Interviewer: How does a small helical protein cover a greasy, aromatic patch while accommodating the charges around it? That is the problem posed by this site on SdhE, an FAD assembly factor from Rhodobacterales.

The target: MRSKLGKIGYRAKYRSIREMDLIFRQFWEIFKNNYSEEELAKFEKLIGEDDFDLYQWISGATAVPDEYQLLISQMRGQIARSRGKK

The starting binder, 87 residues long: PSPEEERERLLRLIPAAAYYILLLFFYDLGQAPPEDWEEVFDYYAKKLEEFKQEALKEAGDSEEVREIFAEVLERMKRRLARLKAQN

The two are predicted to dock like this:
């Protein structure tokens, strides 16, 4: 009982994490079939940035540089749509 | 496209997908209270491993693929460690 209850509480606590798994699967399905070379090149540049900067941009703690605004806003838009927004 | 062309295409895209997992981890880590950080990490490390196995199966076992996933995991570990040190 206790271990099952703890497992249920753990999963309920991390509902947003399960949404992120769905977000990743939707991203990968779309990206595999529809990427542009420009989009890929921008993404490759983005992942070369400092981890703390990336962390702050994606979490919303600091302003996103103009060159990454489209990519990061698309990611945030996917997150918002997964949370039931239309 | 031929199987070889599809494999080469996937090898170009897989790094982007692996790093997308990293960015989702950063997002959730930024939303989580400190007592939940290890559980967030464990979840994303497991998802990264799942995708790694999928990538190796579809694109073939390659050192380049393995190195990308190892780098992503290392960046996840480093971010977690830095948050703990600042808190």
């Amino acid at each position: 009982m206790r271990s099952k209850l703890g497992k249920i509480g753990y999963r309920a606590k991390y509902r947003s994490i399960r949404e992120m798994d769905l977000i990743f699967r939707q991203f990968w399905e779309i990206f595999k079939n529809n990427y542009s070379e420009e989009e890929l090149a921008k993404f490759e540049k983005l992942i070369g940035e400092d981890d703390f900067d990336l962390y702050q941009w994606i979490s919303g703690a600091t302003a996103v540089p103009d060159e990454y605004q489209l990519l990061i806003s698309q990611m945030r838009g996917q997150i918002a749509r997964s949370r039931g927004k239309k | 496209p031929s199987p070889e062309e599809e494999r080469e295409r996937l090898l170009r895209l897989i790094p982007a997908a692996a790093y997308y997992i990293l960015l989702l981890f950063f997002y959730d880590l930024g939303q989580a209270p400190p007592e939940d950080w290890e559980e967030v990490f464990d979840y994303y490390a497991k998802k990264l491993e799942e995708f790694k196995q999928e990538a190796l199966k579809e694109a073939g076992d390659s050192e380049e693929v393995r190195e990308i996933f190892a780098e992503v995991l290392e960046r996840m570990k480093r971010r977690l460690a830095r948050l703990k040190a600042q808190n």

Designer: Every structure and outcome here is computed, and none comes from an assay. Changes always refer to the binder, whose first helix lies along the patch.

Interviewer: The first round is A16E/D28L. A16 touches target F31 and F43, and D28 touches target M20. Is affinity likely to rise or fall?

Designer: It is predicted to fall. E16 sits among target F31, L40 and F43, close to the like charge of E44, probably a poor home for a carboxylate. L28 only grazes the target.

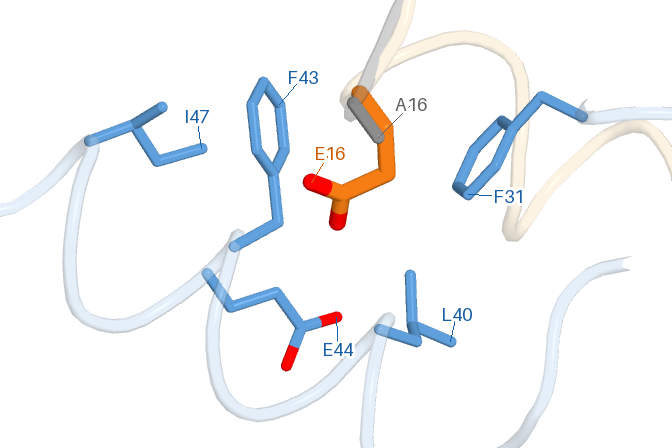
A16E beside target F31, L40, F43 and E44, with the old side chain gray, the new one orange and target residues blue. Only one of the repeated predictions is pictured each time, with dashes for its possible hydrogen bonds; the text follows the consensus of the predictions, so the two can differ.

Interviewer: Take A16L/A17G, at that same alanine and at its neighbour, which meets target F24 and W28. Does it gain or lose?

Designer: Neither: predicted affinity holds, and the running best stays. The binder shifts, with L16 meeting target F27 and F43 and G17 making little contact. One change may offset the other.

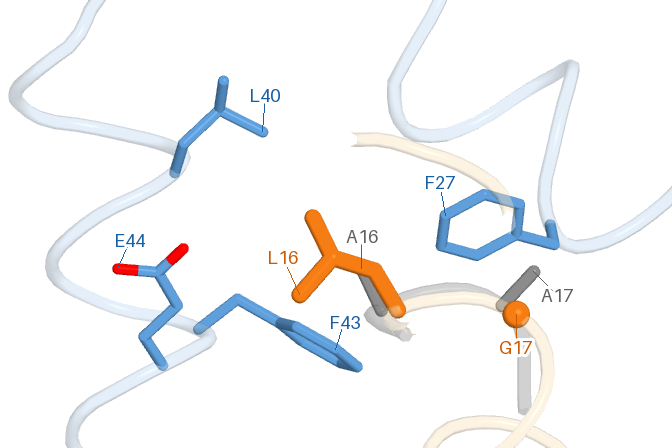
A16L/A17G near target F27, L40 and F43, with the old binder laid onto the new pose.

Interviewer: What would you expect from L10W/A17Q? L10 rests against target W28 and K32, and A17 against F24 and W28.

Designer: Expect weaker binding. W10 keeps only target W28, while Q17 adds F27. Placing a polar amide among those rings may be costly, though either change could be responsible.

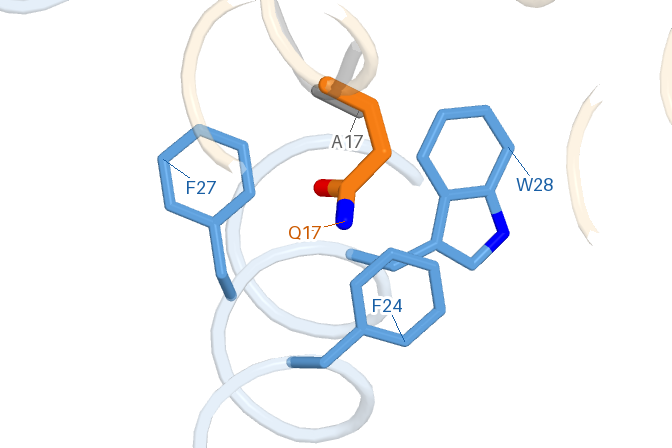
A17Q with target F24, F27 and W28.

Interviewer: L29 touches target Y55, and E54 pairs with target R25. Does L29V/E54R at least match the running best?

Designer: No, it is predicted to fall short. Both new side chains are almost out of contact. Valine probably lacks the reach, and arginine gives up a salt bridge.

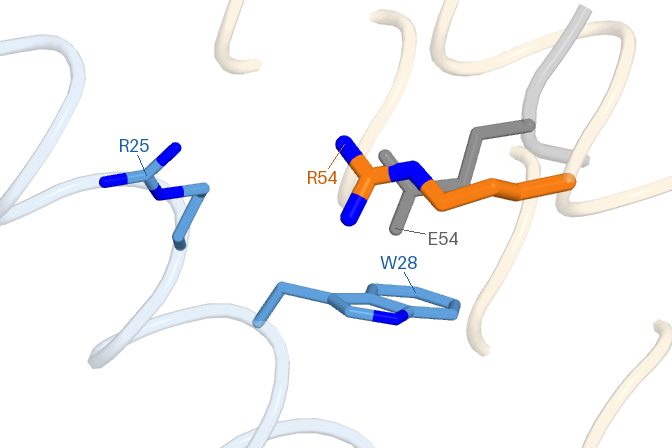
E54R near target R25 and W28.

Interviewer: Assess D36S/Y43F. D36 forms a salt bridge with target K13, and Y43 lies against target I17, hydrogen-bonding to its backbone.

Designer: It is likely to lose affinity. S36 has no steady partner, and F43 still touches target I17 but lacks the bonding hydroxyl. Either loss could matter.

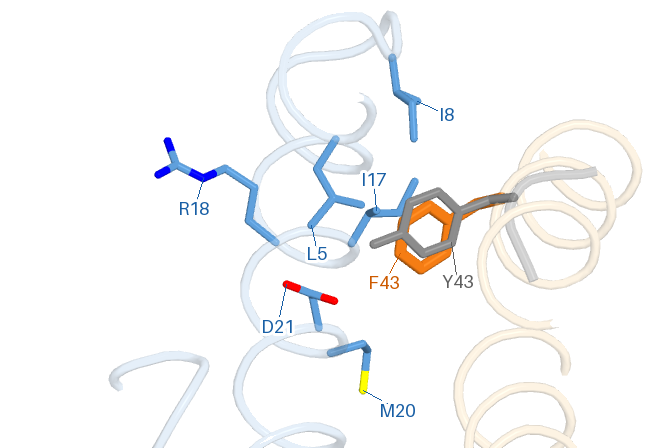
Y43F with target I17, R18, M20 and D21.

Interviewer: How does Y20M/K47R compare? Y20 sits among target F24, F27, F43 and M75 and hydrogen-bonds to Q78, while K47 pairs with target D21.

Designer: It loses a great deal of predicted affinity. M20 keeps the nonpolar neighbours without the hydrogen bond, and R47 keeps its salt bridge but approaches target R25. Repulsion there, or a looser fit from flexible methionine, may contribute.

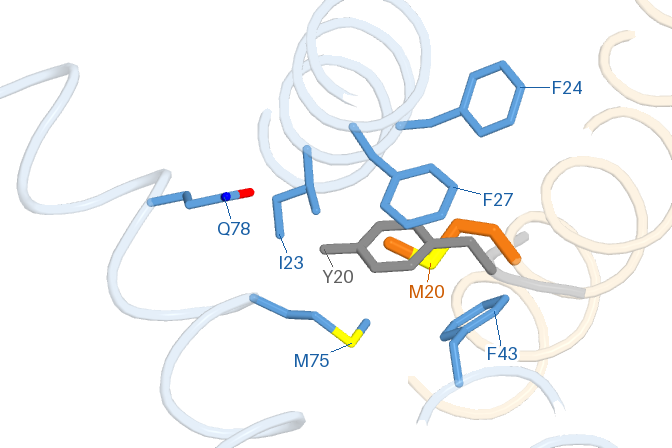
Y20M among target F24, F27, F43, M75 and Q78.

Interviewer: What about Q31H/E39A? Q31 brushes target S59, and E39 has a salt bridge to target K13 and a hydrogen bond to Y14.

Designer: Expect roughly unchanged binding, so neither is kept. H31 settles against target S59, and A39 still touches K13. The glutamate's bonds may be worth little, unless histidine compensates.

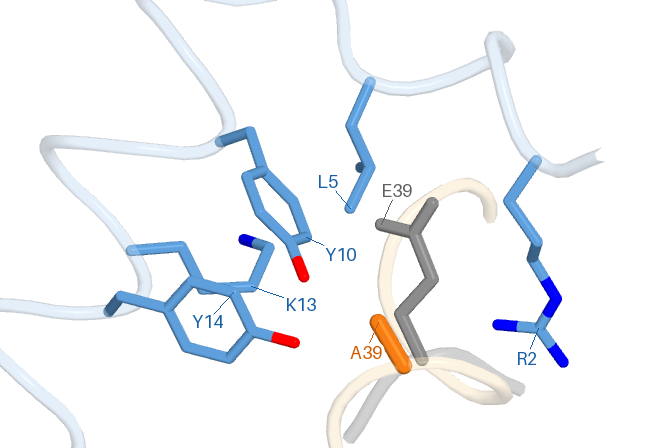
E39A near target Y10, K13 and Y14.

Interviewer: R9 hydrogen-bonds to the backbone of target K32, and L23 meets target F43, L54 and M75. Does R9F/L23A clear the bar?

Designer: Not in the predictions; it fares worse. The binder moves, F9 finds target L40, and A23 scarcely reaches I58 and M75. Shrinking the leucine plausibly leaves a gap.

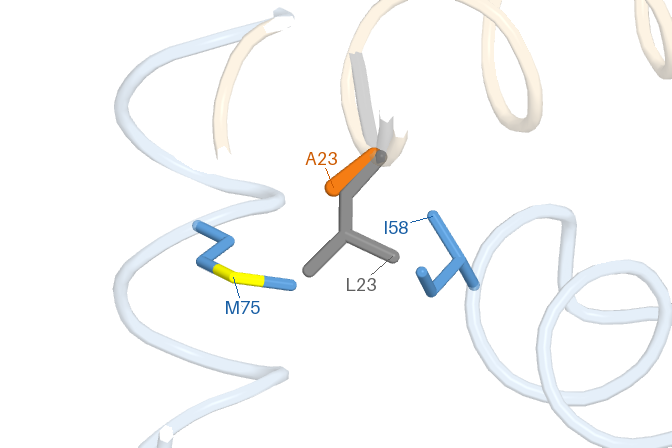
L23A near target I58 and M75, with the old binder laid onto the new pose.

Interviewer: Assess A17R/Y20L. A17 adjoins target F24 and W28, and Y20 occupies the aromatic pocket, bonded to target Q78.

Designer: It is likely to gain affinity, and becomes the running best. The binder repositions, with R17 against target W28 and L20 contacting F24, F27, W28, F43 and M75. Branched leucine may suit that pocket, while arginine can offer its long stem to a ring and leave its charge in water. Neither earns the credit alone.

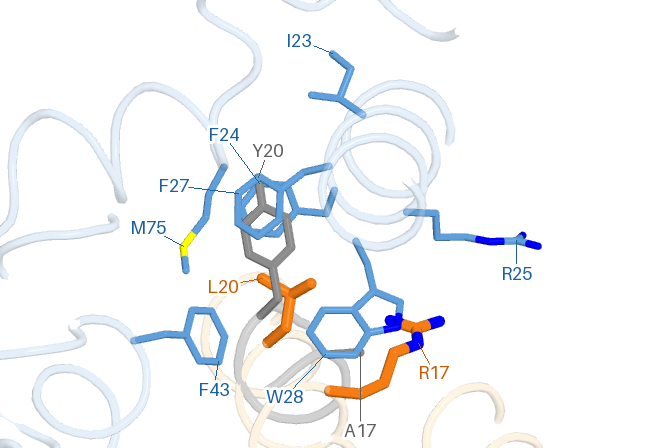
Y20L and A17R with target F24, F27, W28, F43 and M75.

Interviewer: In this pose, A16 touches target W28 and F43, and D36 touches target Y10. Does A16L/D36V gain or lose?

Designer: It gains predicted affinity, and both changes carry forward. L16 additionally reaches target L40 and E44, while V36 stays against Y10. Leucine probably fills spare room, although with A17G in the earlier design it brought no net gain. The aspartate had already lost its salt bridge, so replacing it may cost little.

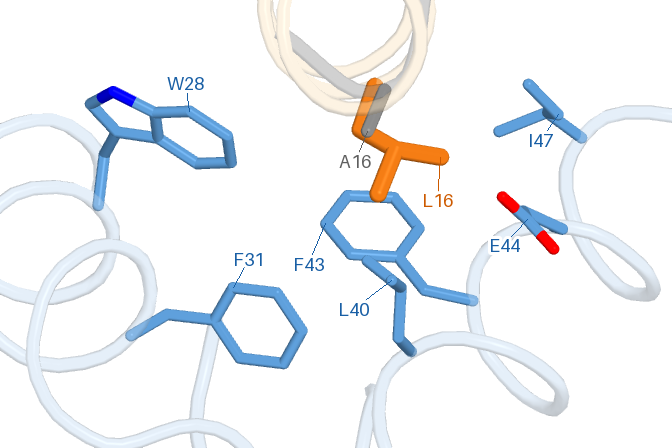
A16L among target W28, L40, F43, E44 and I47.

Interviewer: What would you expect from L16K/L83F? L16 meets target W28, L40, F43 and E44, and L83 meets target Y55.

Designer: Expect far weaker binding. No reliable bound arrangement emerges, so there are no contacts to interpret. Burying lysine's charge is a plausible cause, but the bulkier F83 could contribute.

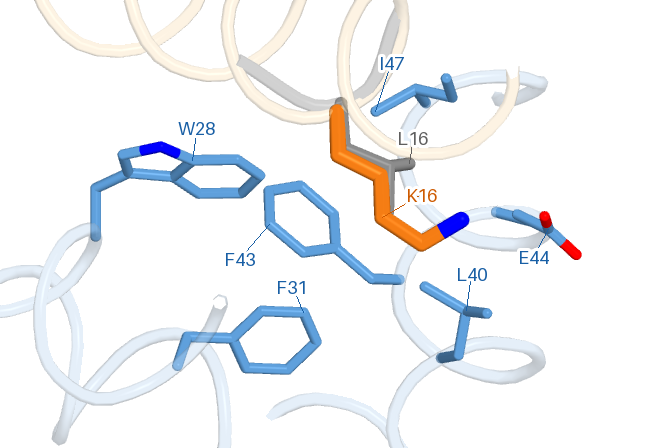
L16K near target W28, L40, F43 and E44, with the variant laid onto the earlier design's pose.

Interviewer: R12 bridges to target E37 and E44 and touches L40, while L13 lies against target W28 and Y35. Is R12Q/L13V at least as good?

Designer: No, it is predicted to fall far short. Q12 hydrogen-bonds to target Y35 but forms neither salt bridge, and V13 keeps leucine's partners. Losing a positive charge beside those acids looks the likelier cause.

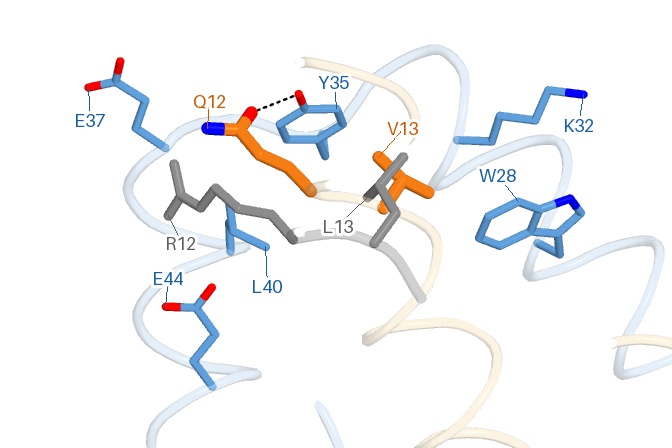
L13V and R12Q with target W28, Y35, E37, L40 and E44.

Interviewer: Assess R9L/R79Y. R9 now only skims target K32 and Y35, and R79 rests against target F52 and Y55.

Designer: It is likely to lose a lot of affinity. L9 meets target Y35 and Y79 adds D51, yet binder R12 loses its bridge to target E44. Removing positive charges near acidic patches may hurt, though the contacts hardly explain so large a drop.

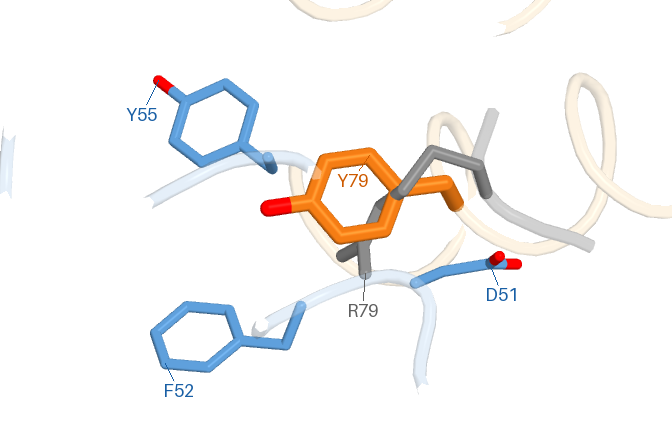
R79Y beside target D51, F52 and Y55.

Interviewer: How does L20M/F26M compare? L20 fills the aromatic pocket out to target M75, and F26 touches target D51, L54 and Y55.

Designer: It loses predicted affinity. Binder M20 no longer touches target M75, while M26 keeps the same partners. Both designs with methionine at 20 decline, hinting that shape matters beyond greasiness, though neither isolates it.

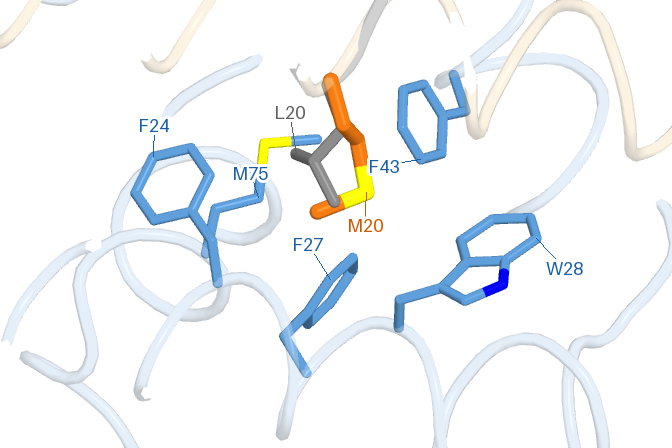
L20M among target F24, F27, W28, F43 and M75.

Interviewer: What about L24V/R75N? L24 touches target M20, D21 and F24. R75 pairs with target D51 and hydrogen-bonds to the backbone of I47 and E49.

Designer: Expect stronger binding, making this the running best. V24 keeps target M20 and F24, and N75 simply touches D51. Binder Y43 and Y44 now reach target D21, and binder F26 reaches I58. Smaller side chains may let the helices settle better, outweighing the lost bonds.

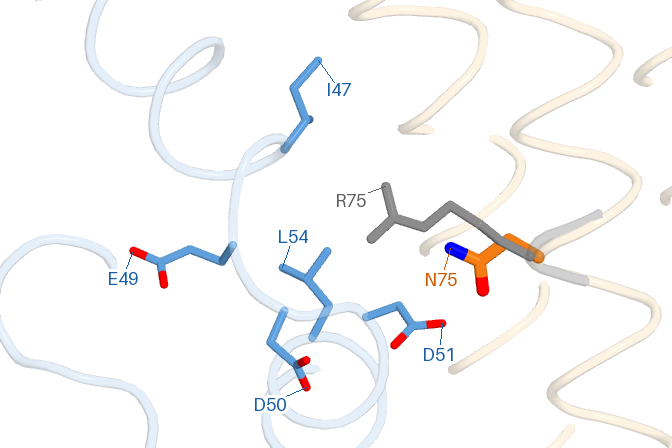
R75N near target I47, E49 and D51.

Interviewer: Y27 contacts target M20 and I58, and R78 forms a salt bridge with target D51. Does Y27F/R78I clear the bar?

Designer: No, it is predicted to miss by a wide margin. F27 retains both partners, but I78 has no lasting contact. With arginine gone from 75, R78's bridge may be especially valuable, though the missing hydroxyl could also matter.

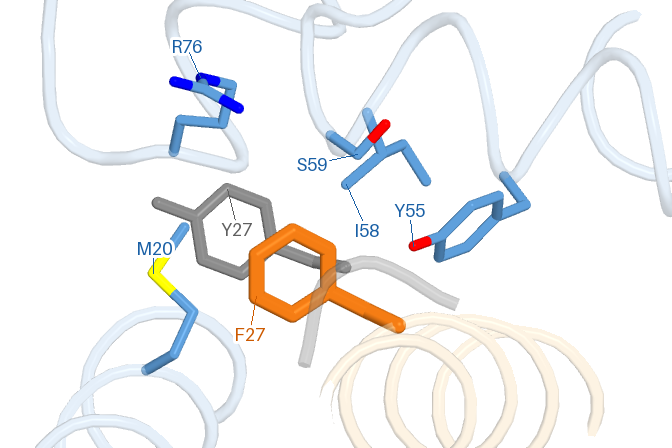
Y27F with target M20, Y55, I58 and S59.

Interviewer: Assess Y43M/N75H. Y43 lies against target Y14, R18 and D21, hydrogen-bonding to D21, and N75 touches target D51.

Designer: It is likely to lose affinity, so neither is kept. M43 touches only target M20, while H75 gains a hydrogen bond to D51. That probably fails to repay the loss of tyrosine's ring and hydroxyl.

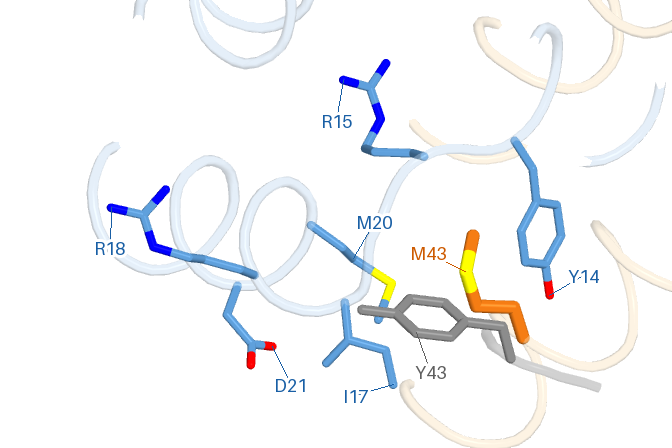
Y43M near target Y14, R18, M20 and D21.

Interviewer: Which design is best overall?

Designer: The one carrying A16L/A17R/Y20L/L24V/D36V/R75N. It has a confidently modelled interface and is predicted to bind far better than the start.

Its sequence: PSPEEERERLLRLIPLRAYLILLVFFYDLGQAPPEVWEEVFDYYAKKLEEFKQEALKEAGDSEEVREIFAEVLENMKRRLARLKAQN

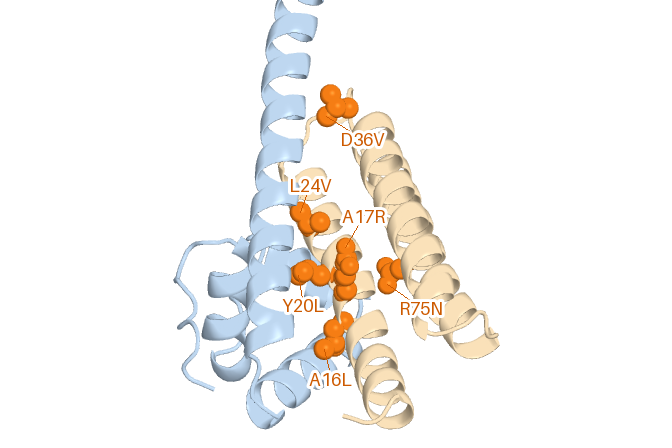
The final complex, with the target pale blue, the binder pale orange and side chains that differ from the start as orange spheres.

Interviewer: What does this target want from a binder?

Designer: The predictions favor a nonpolar face on the first helix, with leucines at binder 13, 16, 20 and 23 covering the patch around target F24, W28, F43 and M75. Beside them, a compact valine suits 24, and aromatic F26 and Y27 meet target I58. Around that core, they favor binder R12 by target E37 and E44, R17 against W28, R78 by D51, R79 against F52 and Y55, and a hydrogen-bonding tyrosine at 43.

They argue against charge at binder 16, methionine at 20, alanine at 23, and removing the arginines at 12 or 78. Not every salt bridge is needed, as positions 39 and 75 suggest. Because changes came in pairs, each single-position preference remains an inference.